# Fitting a nanobody to an ABM domain

How do you grip a surface made largely of prolines, aromatic rings and small side chains? Our site, on an ABM domain-containing protein from Actinomycetes, combines a helical face, a proline-rich loop and a stretch of strand, with acidic groups scattered among them. A binder has to cover the nonpolar parts without stranding polar atoms, its own or the target's.

Here is the target: MAVLIETEFQGVTAQQYDAVDQRAGTRSGRPVEGLICHTAMVTGAGLRVVDVWESPEAFQAYFTQRLEPLLKEQDFPDPSAPPSVSEVHYHYNRG

And here is our starting nanobody: QVQLQESGGGLVQAGGSLRLSCAASGRTDSLFTMGWFRQAPGKEREFVAAVMVGIGKTYYADSVKGRFTISRDNAKNTVFLQMNSLKPEDTAVYYCAGIGTDARGSPDGSNRYWGKGTQVTVSS

The predicted pose of the binder on its target:
């Protein structure tokens, strides 16, 4: 079951996001298994990430195996709320 | 179709400790997170703590970090909130909450489930 997952990090900059994505994300040279769509926005409050995943388990595997260790290394602030999750009823992407 | 039942609330003096429990039943295999919210009289319900049930990642509101600990009994679909160094400002009804991966079977079509709440009162 595909899911949309949204995460917010207060006070995270575009440069911090880029460093993480280049090592663990879609720009790392390694596939991110189960990721359908990835969008990151930097606002005045910080970083907001909106993903569509093939399953919640795919997100959880990526988070534990690749993302979380790097976030700790880079001293990202802990989110003060869990990511939101929603079932995807319909997803379209032009390509 | 997911039912949440809180226990462990009560009256405690400032500086004291209390442990809340929340047991989940029904279609618990669909839960993505379990956690706690609280609501003081005249205030909006606010986030306290949560755990992502698949991987054990925990989250805390800033107002409770270092004082509260959320944990989970993997075998029983039960979460606990250990509340230490309690302050009068922690007085509230504490609600167990669950977030599911789908909205199937939810009465309001949402993916969020709530318990009935348990009162915590911290006297000065």
């Amino acid at each position: 079951m595909a899911v949309l997952i949204e995460t917010e990090f207060q006070g995270v900059t575009a440069q911090q996001y880029d460093a993480v994505d280049q090592r663990a994300g879609t720009r790392s040279g390694r596939p991110v298994e189960g990721l359908i769509c990835h969008t990151a926005m930097v606002t005045g409050a910080g970083l907001r990430v909106v993903d569509v995943w093939e399953s919640p388990e795919a997100f959880q595997a990526y988070f534990t195996q690749r993302l979380e260790p790097l976030l700790k290394e880079q001293d990202f602030p802990d989110p003060s709320a869990p990511p939101s999750v929603s079932e995807v009823h319909y997803h379209y992407n032009r390509g | 179709q997911v039912q949440l039942q809180e226990s462990g609330g009560g009256l405690v003096q400032a500086g004291g400790s209390l442990r809340l429990s929340c047991a989940a039943s029904g279609r618990t295999d669909s839960l993505f997170t379990m956690g706690w919210f609280r609501q003081a009289p005249g205030k909006e319900r606010e986030f306290v703590a949560a755990v992502m049930v698949g991987i054990g990642k925990t989250y805390y509101a800033d107002s409770v970090k270092g004082r509260f600990t959320i944990s989970r009994d993997n075998a029983k679909n039960t979460v606990f909130l250990q509340m230490n160094s309690l302050k009068p400002e922690d007085t509230a009804v504490y609600y167990c909450a669950g977030i599911g991966t789908d909205a199937r079977g939810s009465p309001d079509g949402s993916n969020r489930y709530w318990g009935k709440g348990t009162q915590v009162t911290v006297s000065s």

Both are numbered sequentially, without an antibody numbering scheme. Nothing here is measured: the structures are computed, and we infer each change's effect from a prediction model's score for the interface.

At the outset, the binder's F32, M52 and I55 meet the target's helical face, while its F47, A50 and Y59 meet the loop around target P82. CDR3 reaches the strand at target V85 and E87. Each candidate is made from the running best and compared with it, and every replacement is in the binder.

## R112F

We begin with R112F, and the modelled interface deteriorates. Neither arginine nor phenylalanine at this CDR3 position touches the target consistently, though binder D102 loses its packing against target E87. The effect may be indirect, through the loop's shape, but the contacts leave that open.

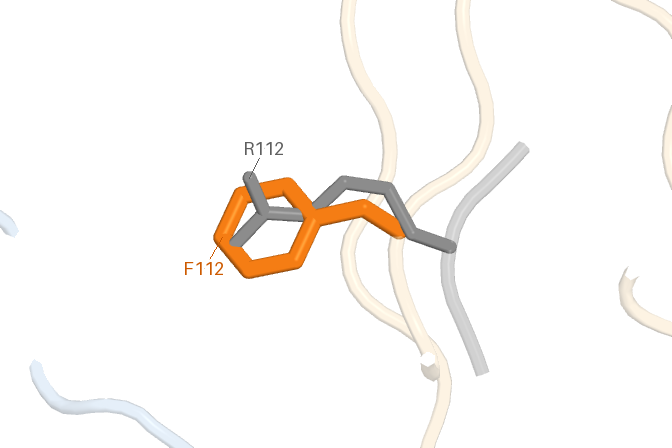
R112F, with no target residue near enough to draw; close-ups show the old side chain in gray, the new in orange and target residues in blue. In every panel, a dashed line is a polar contact in that particular model; the text follows the consensus of the predictions, so the two can differ.

## A50T

A50T is predicted to be severely damaging. The alanine, in CDR2, rests against target P82; with threonine, the model finds no convincing way to dock the binder. Threonine adds a branch and a hydroxyl right beside the backbone, and perhaps this spot accommodates them poorly.

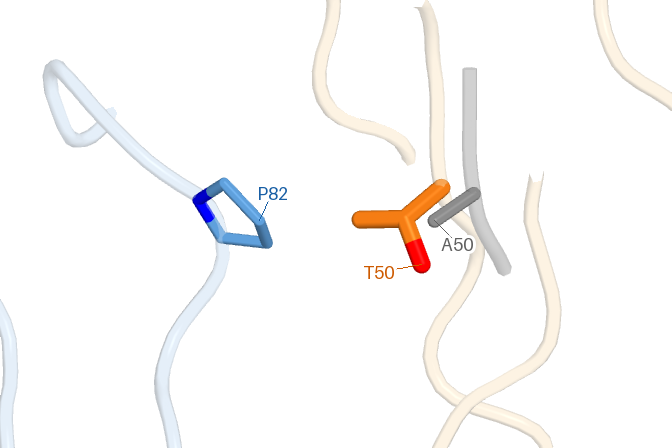
A50T beside target P82.

## I55L

Next comes I55L, which is far inferior by the score. Isoleucine in CDR2 lies against target Q60, F63 and T64, whereas leucine yields no reliable complex. The two are isomers, so shape is the likely issue: moving the branch may spoil the fit to the helix.

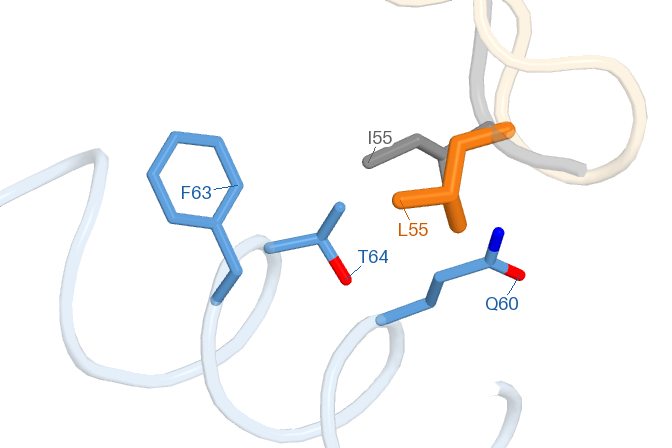
I55L with target Q60, F63 and T64.

## T33W

With T33W, the modelled interface holds about level. Threonine in CDR1 only grazes target P82. Tryptophan packs against it and hydrogen-bonds to the backbone of target P83, while binder V53 gains a backbone hydrogen bond to target Q60. Notice that added contacts need not mean a better prediction. We keep the starting design.

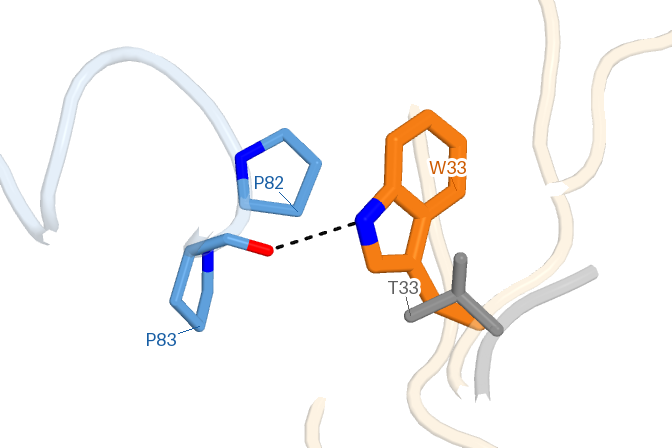
T33W near target P82 and P83.

## I99L

I99L is predicted to be advantageous and becomes the running best. In CDR3, isoleucine just brushes target V85; leucine settles against both S84 and V85, plausibly because its branch sits farther out.

Other contacts shift too. Binder F32 trades target Q60 for I5, binder R104 forms a salt bridge with target E87, and binder D102 no longer holds its negative charge so close to that glutamate.

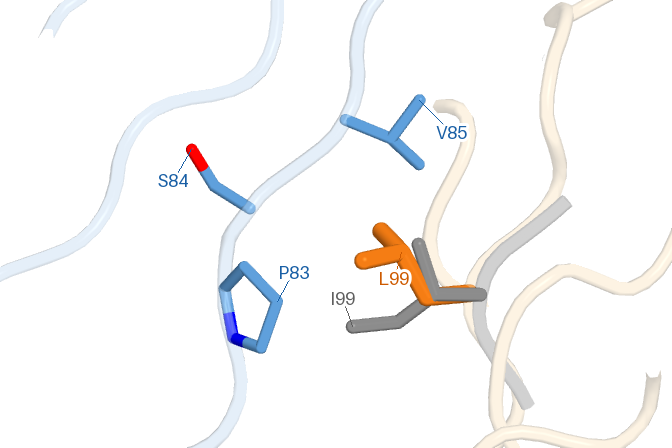
I99L alongside target P83, S84 and V85.

## F32Y

Under F32Y, the modelled interface deteriorates sharply. The CDR1 phenylalanine nestles among target I5, P56, F59 and V85, and with tyrosine no dependable pose emerges. Those neighbours are all nonpolar, so the added hydroxyl may be buried without a hydrogen-bonding partner.

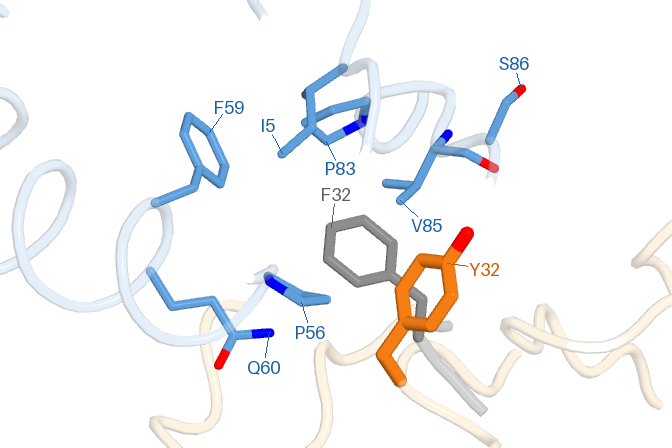
F32Y amid target residues including I5, P56, F59 and V85.

## Y59W

By the score, Y59W is inferior. The binder's CDR2 tyrosine lies along target P79, A81, P82 and P83, and tryptophan touches the very same residues. Aromatic faces generally suit proline rings, but these contacts do not explain the preference for tyrosine.

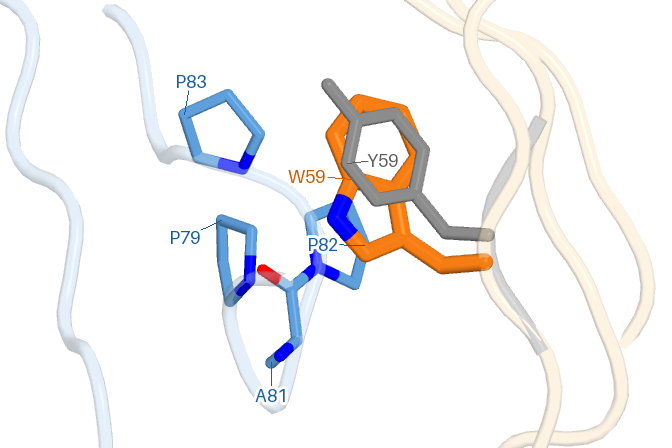
Y59W against target P79, A81, P82 and P83.

## R104P

The model predicts heavy damage from R104P. The arginine's salt bridge to target E87 disappears, and proline makes no lasting contact. Elsewhere in CDR3, T101 leaves target P56, D102 leaves E87, and N111 loses its hydrogen bond to the V85 backbone. Such widespread losses suggest that proline reshapes the loop, beyond simply removing a charge.

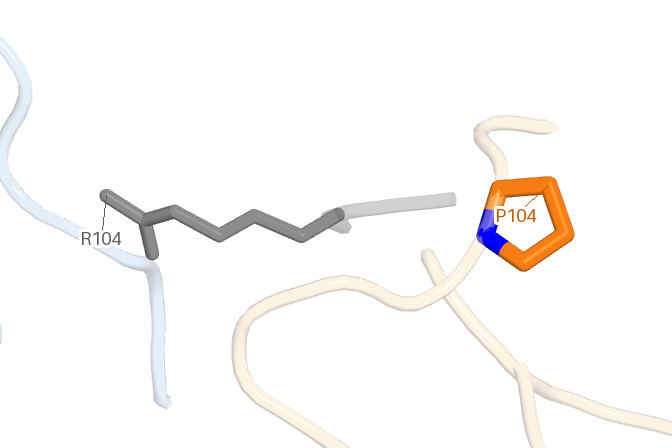
R104P, with the old binder laid onto the new pose and no target residue close enough to draw.

## L99P

L99P is far inferior to the running best by the score. Where leucine packs against target S84 and V85, proline leaves us without a credible complex. It has less reach, lacks a backbone NH and restricts the chain, any of which could unsettle the base of CDR3.

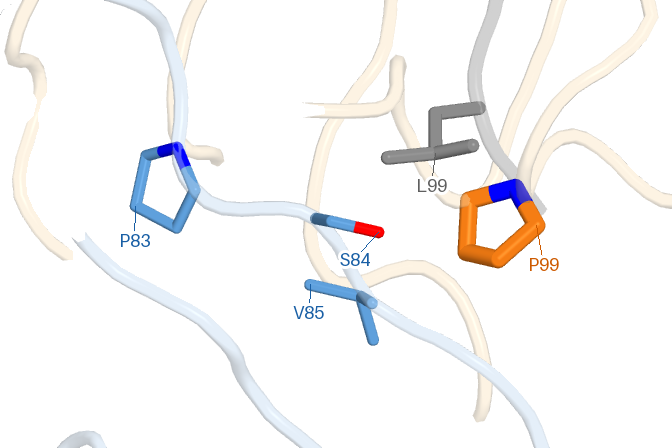
L99P near target P83, S84 and V85.

## A50F

Now A50F: the modelled interface deteriorates. Phenylalanine extends alanine's contact with target P82 to P83, but binder F47 comes away from target S80 and A81, and binder M52 from P83. Binder K57 also ends up near target K72, another positive charge. The ring seems to make room at its neighbours' expense.

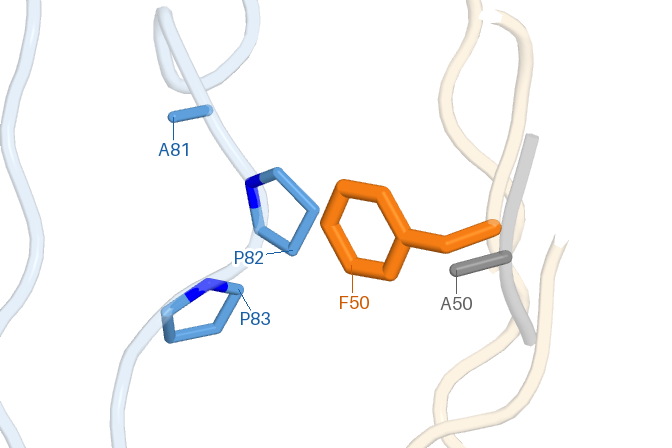
A50F with target A81, P82 and P83.

## F32W

With F32W, the modelled interface improves, and we carry it forward alongside I99L. Tryptophan keeps phenylalanine's contacts with target I5, P56, F59 and V85, adds Q60, and hydrogen-bonds to the backbone of P83. The indole plausibly suits this spot by offering a broad nonpolar face with an NH that finds a partner.

Binder T33 now packs against target P82. The gain comes even though binder M52 leaves target F59 and binder R104 loses its salt bridge to E87.

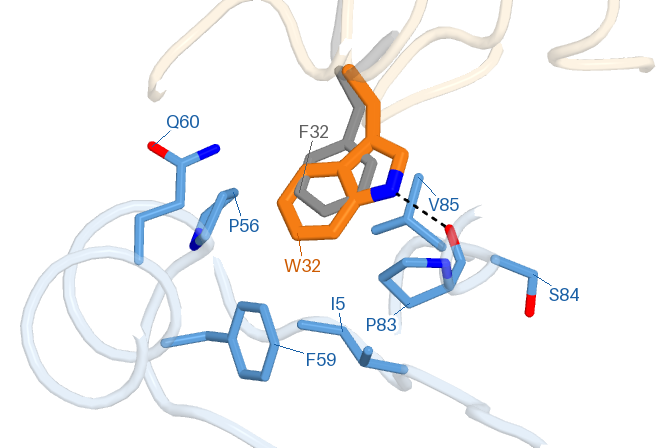
F32W among target residues including I5, P56, F59, Q60, P83 and V85.

## G54K+G100L

The pair G54K+G100L is superior by the score, so both replacements join the running best. In CDR2, lysine packs against target Q60, which glycine scarcely reaches. In CDR3, leucine only skims target V85, as glycine does. Replacing glycines might also steady the loops, but we cannot divide the credit between changes made together.

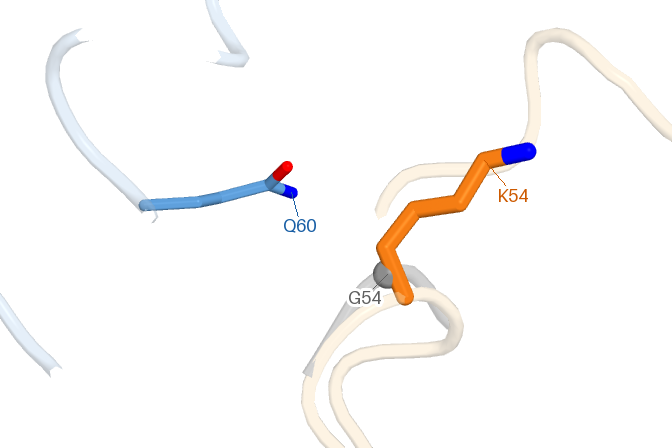
G54K next to target Q60.

## Y59I+D102W

Together, Y59I+D102W are predicted to be strongly damaging. Isoleucine retains the target's P79, P82 and P83 but loses A81. Tryptophan removes the like-charge clash with target E87, yet also gives up aspartate's packing there and touches target M1 instead. Binder T33 leaves target P82, and binder K57 loses its salt bridge to E68. Either replacement, or both, could be responsible.

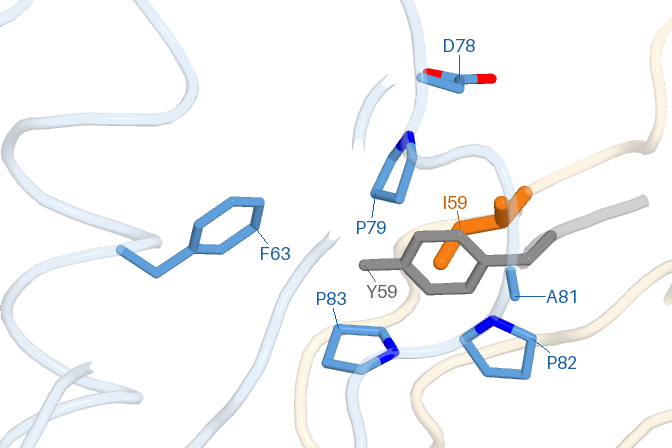
Y59I with target F63, D78, P79, A81, P82 and P83.

## W32F

The reversion W32F is predicted to be tolerated, with no clear change. Phenylalanine packs against target I5, F59, P83 and V85, giving up P56, Q60 and the hydrogen bond. Meanwhile binder M52 regains target F59 and binder L99 regains S84, which may compensate. Tryptophan stays, but its advantage appears to depend on the surrounding sequence.

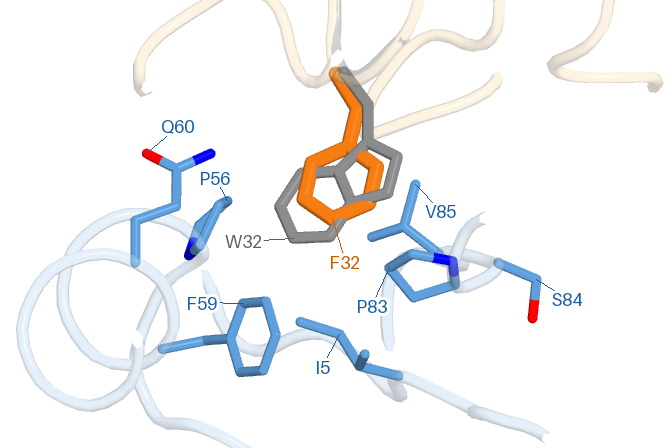
W32F within a site including target I5, F59, P83 and V85.

## W32Y

For W32Y, the modelled interface deteriorates badly. Of tryptophan's partners, tyrosine keeps only target V85. Binder T33 and K54 lose target P82 and Q60 respectively, although binder R104 recovers its salt bridge to E87. Since both the smaller phenylalanine and the larger tryptophan fit, the hydroxyl is again our suspect.

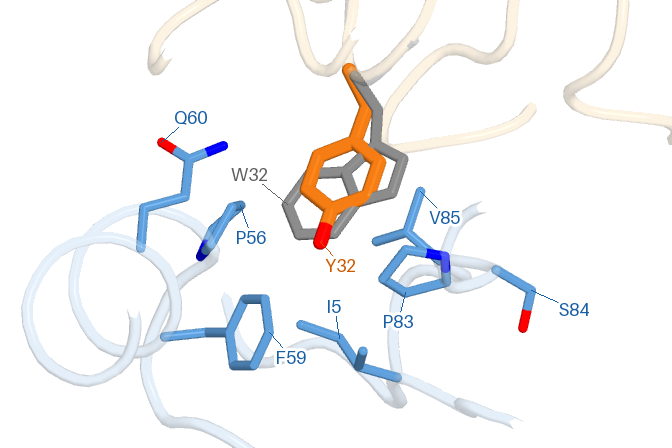
W32Y with nearby target residues including I5, P56, F59, Q60 and V85.

## A50Y

A50Y comes out far inferior by the score. Alanine touches only target P82, while tyrosine spreads over A81, P82 and P83. However, binder Y59 loses target A81, and binder K57 loses both its packing against F63 and its salt bridge to D78. Crowding may again be at work, and with threonine also faring worse than phenylalanine, a hydroxyl may carry an extra cost.

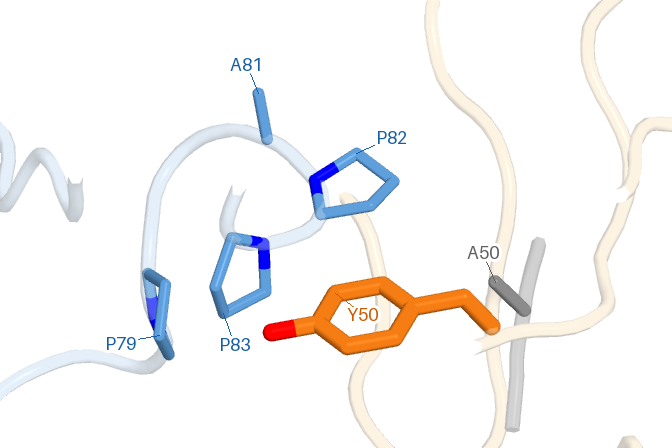
A50Y beside target P79, A81, P82 and P83.

## What this target wants

The best design overall carries F32W+G54K+I99L+G100L. It is far superior to the start by the score, and its interface is predicted with confidence.

Its sequence is: QVQLQESGGGLVQAGGSLRLSCAASGRTDSLWTMGWFRQAPGKEREFVAAVMVKIGKTYYADSVKGRFTISRDNAKNTVFLQMNSLKPEDTAVYYCAGLLTDARGSPDGSNRYWGKGTQVTVSS

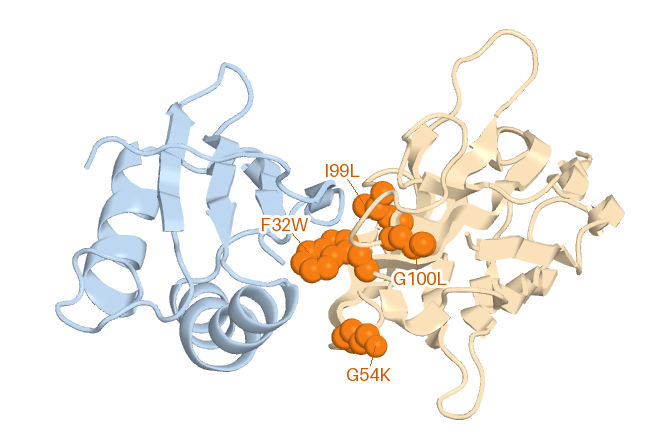
The final complex, with the target pale blue, the binder pale orange and side chains that differ from the start as orange spheres.

At binder position 32, the predictions favor tryptophan or phenylalanine against the nonpolar patch around target I5, F59 and V85. They prefer isoleucine at 55 against the helix, and leucine at 99 against the strand. For the proline-rich loop, they favor a small alanine at 50 and tyrosine at 59, with the unvaried framework F47 alongside. K54 and L100 are supported only as a pair.

Polar contacts complete the modelled interface, though none of these residues was varied: binder K57 pairs with target E68 and D78, binder D62 hydrogen-bonds to S80, and binder N111 to the V85 backbone.

The predictions argue against tyrosine at 32, threonine or the tested aromatics at 50, leucine at 55, tryptophan at 59, proline at 99 or 104, phenylalanine at 112, and Y59I+D102W together. On this surface, they favor a side chain that fits among its neighbours over one that merely touches more of the target.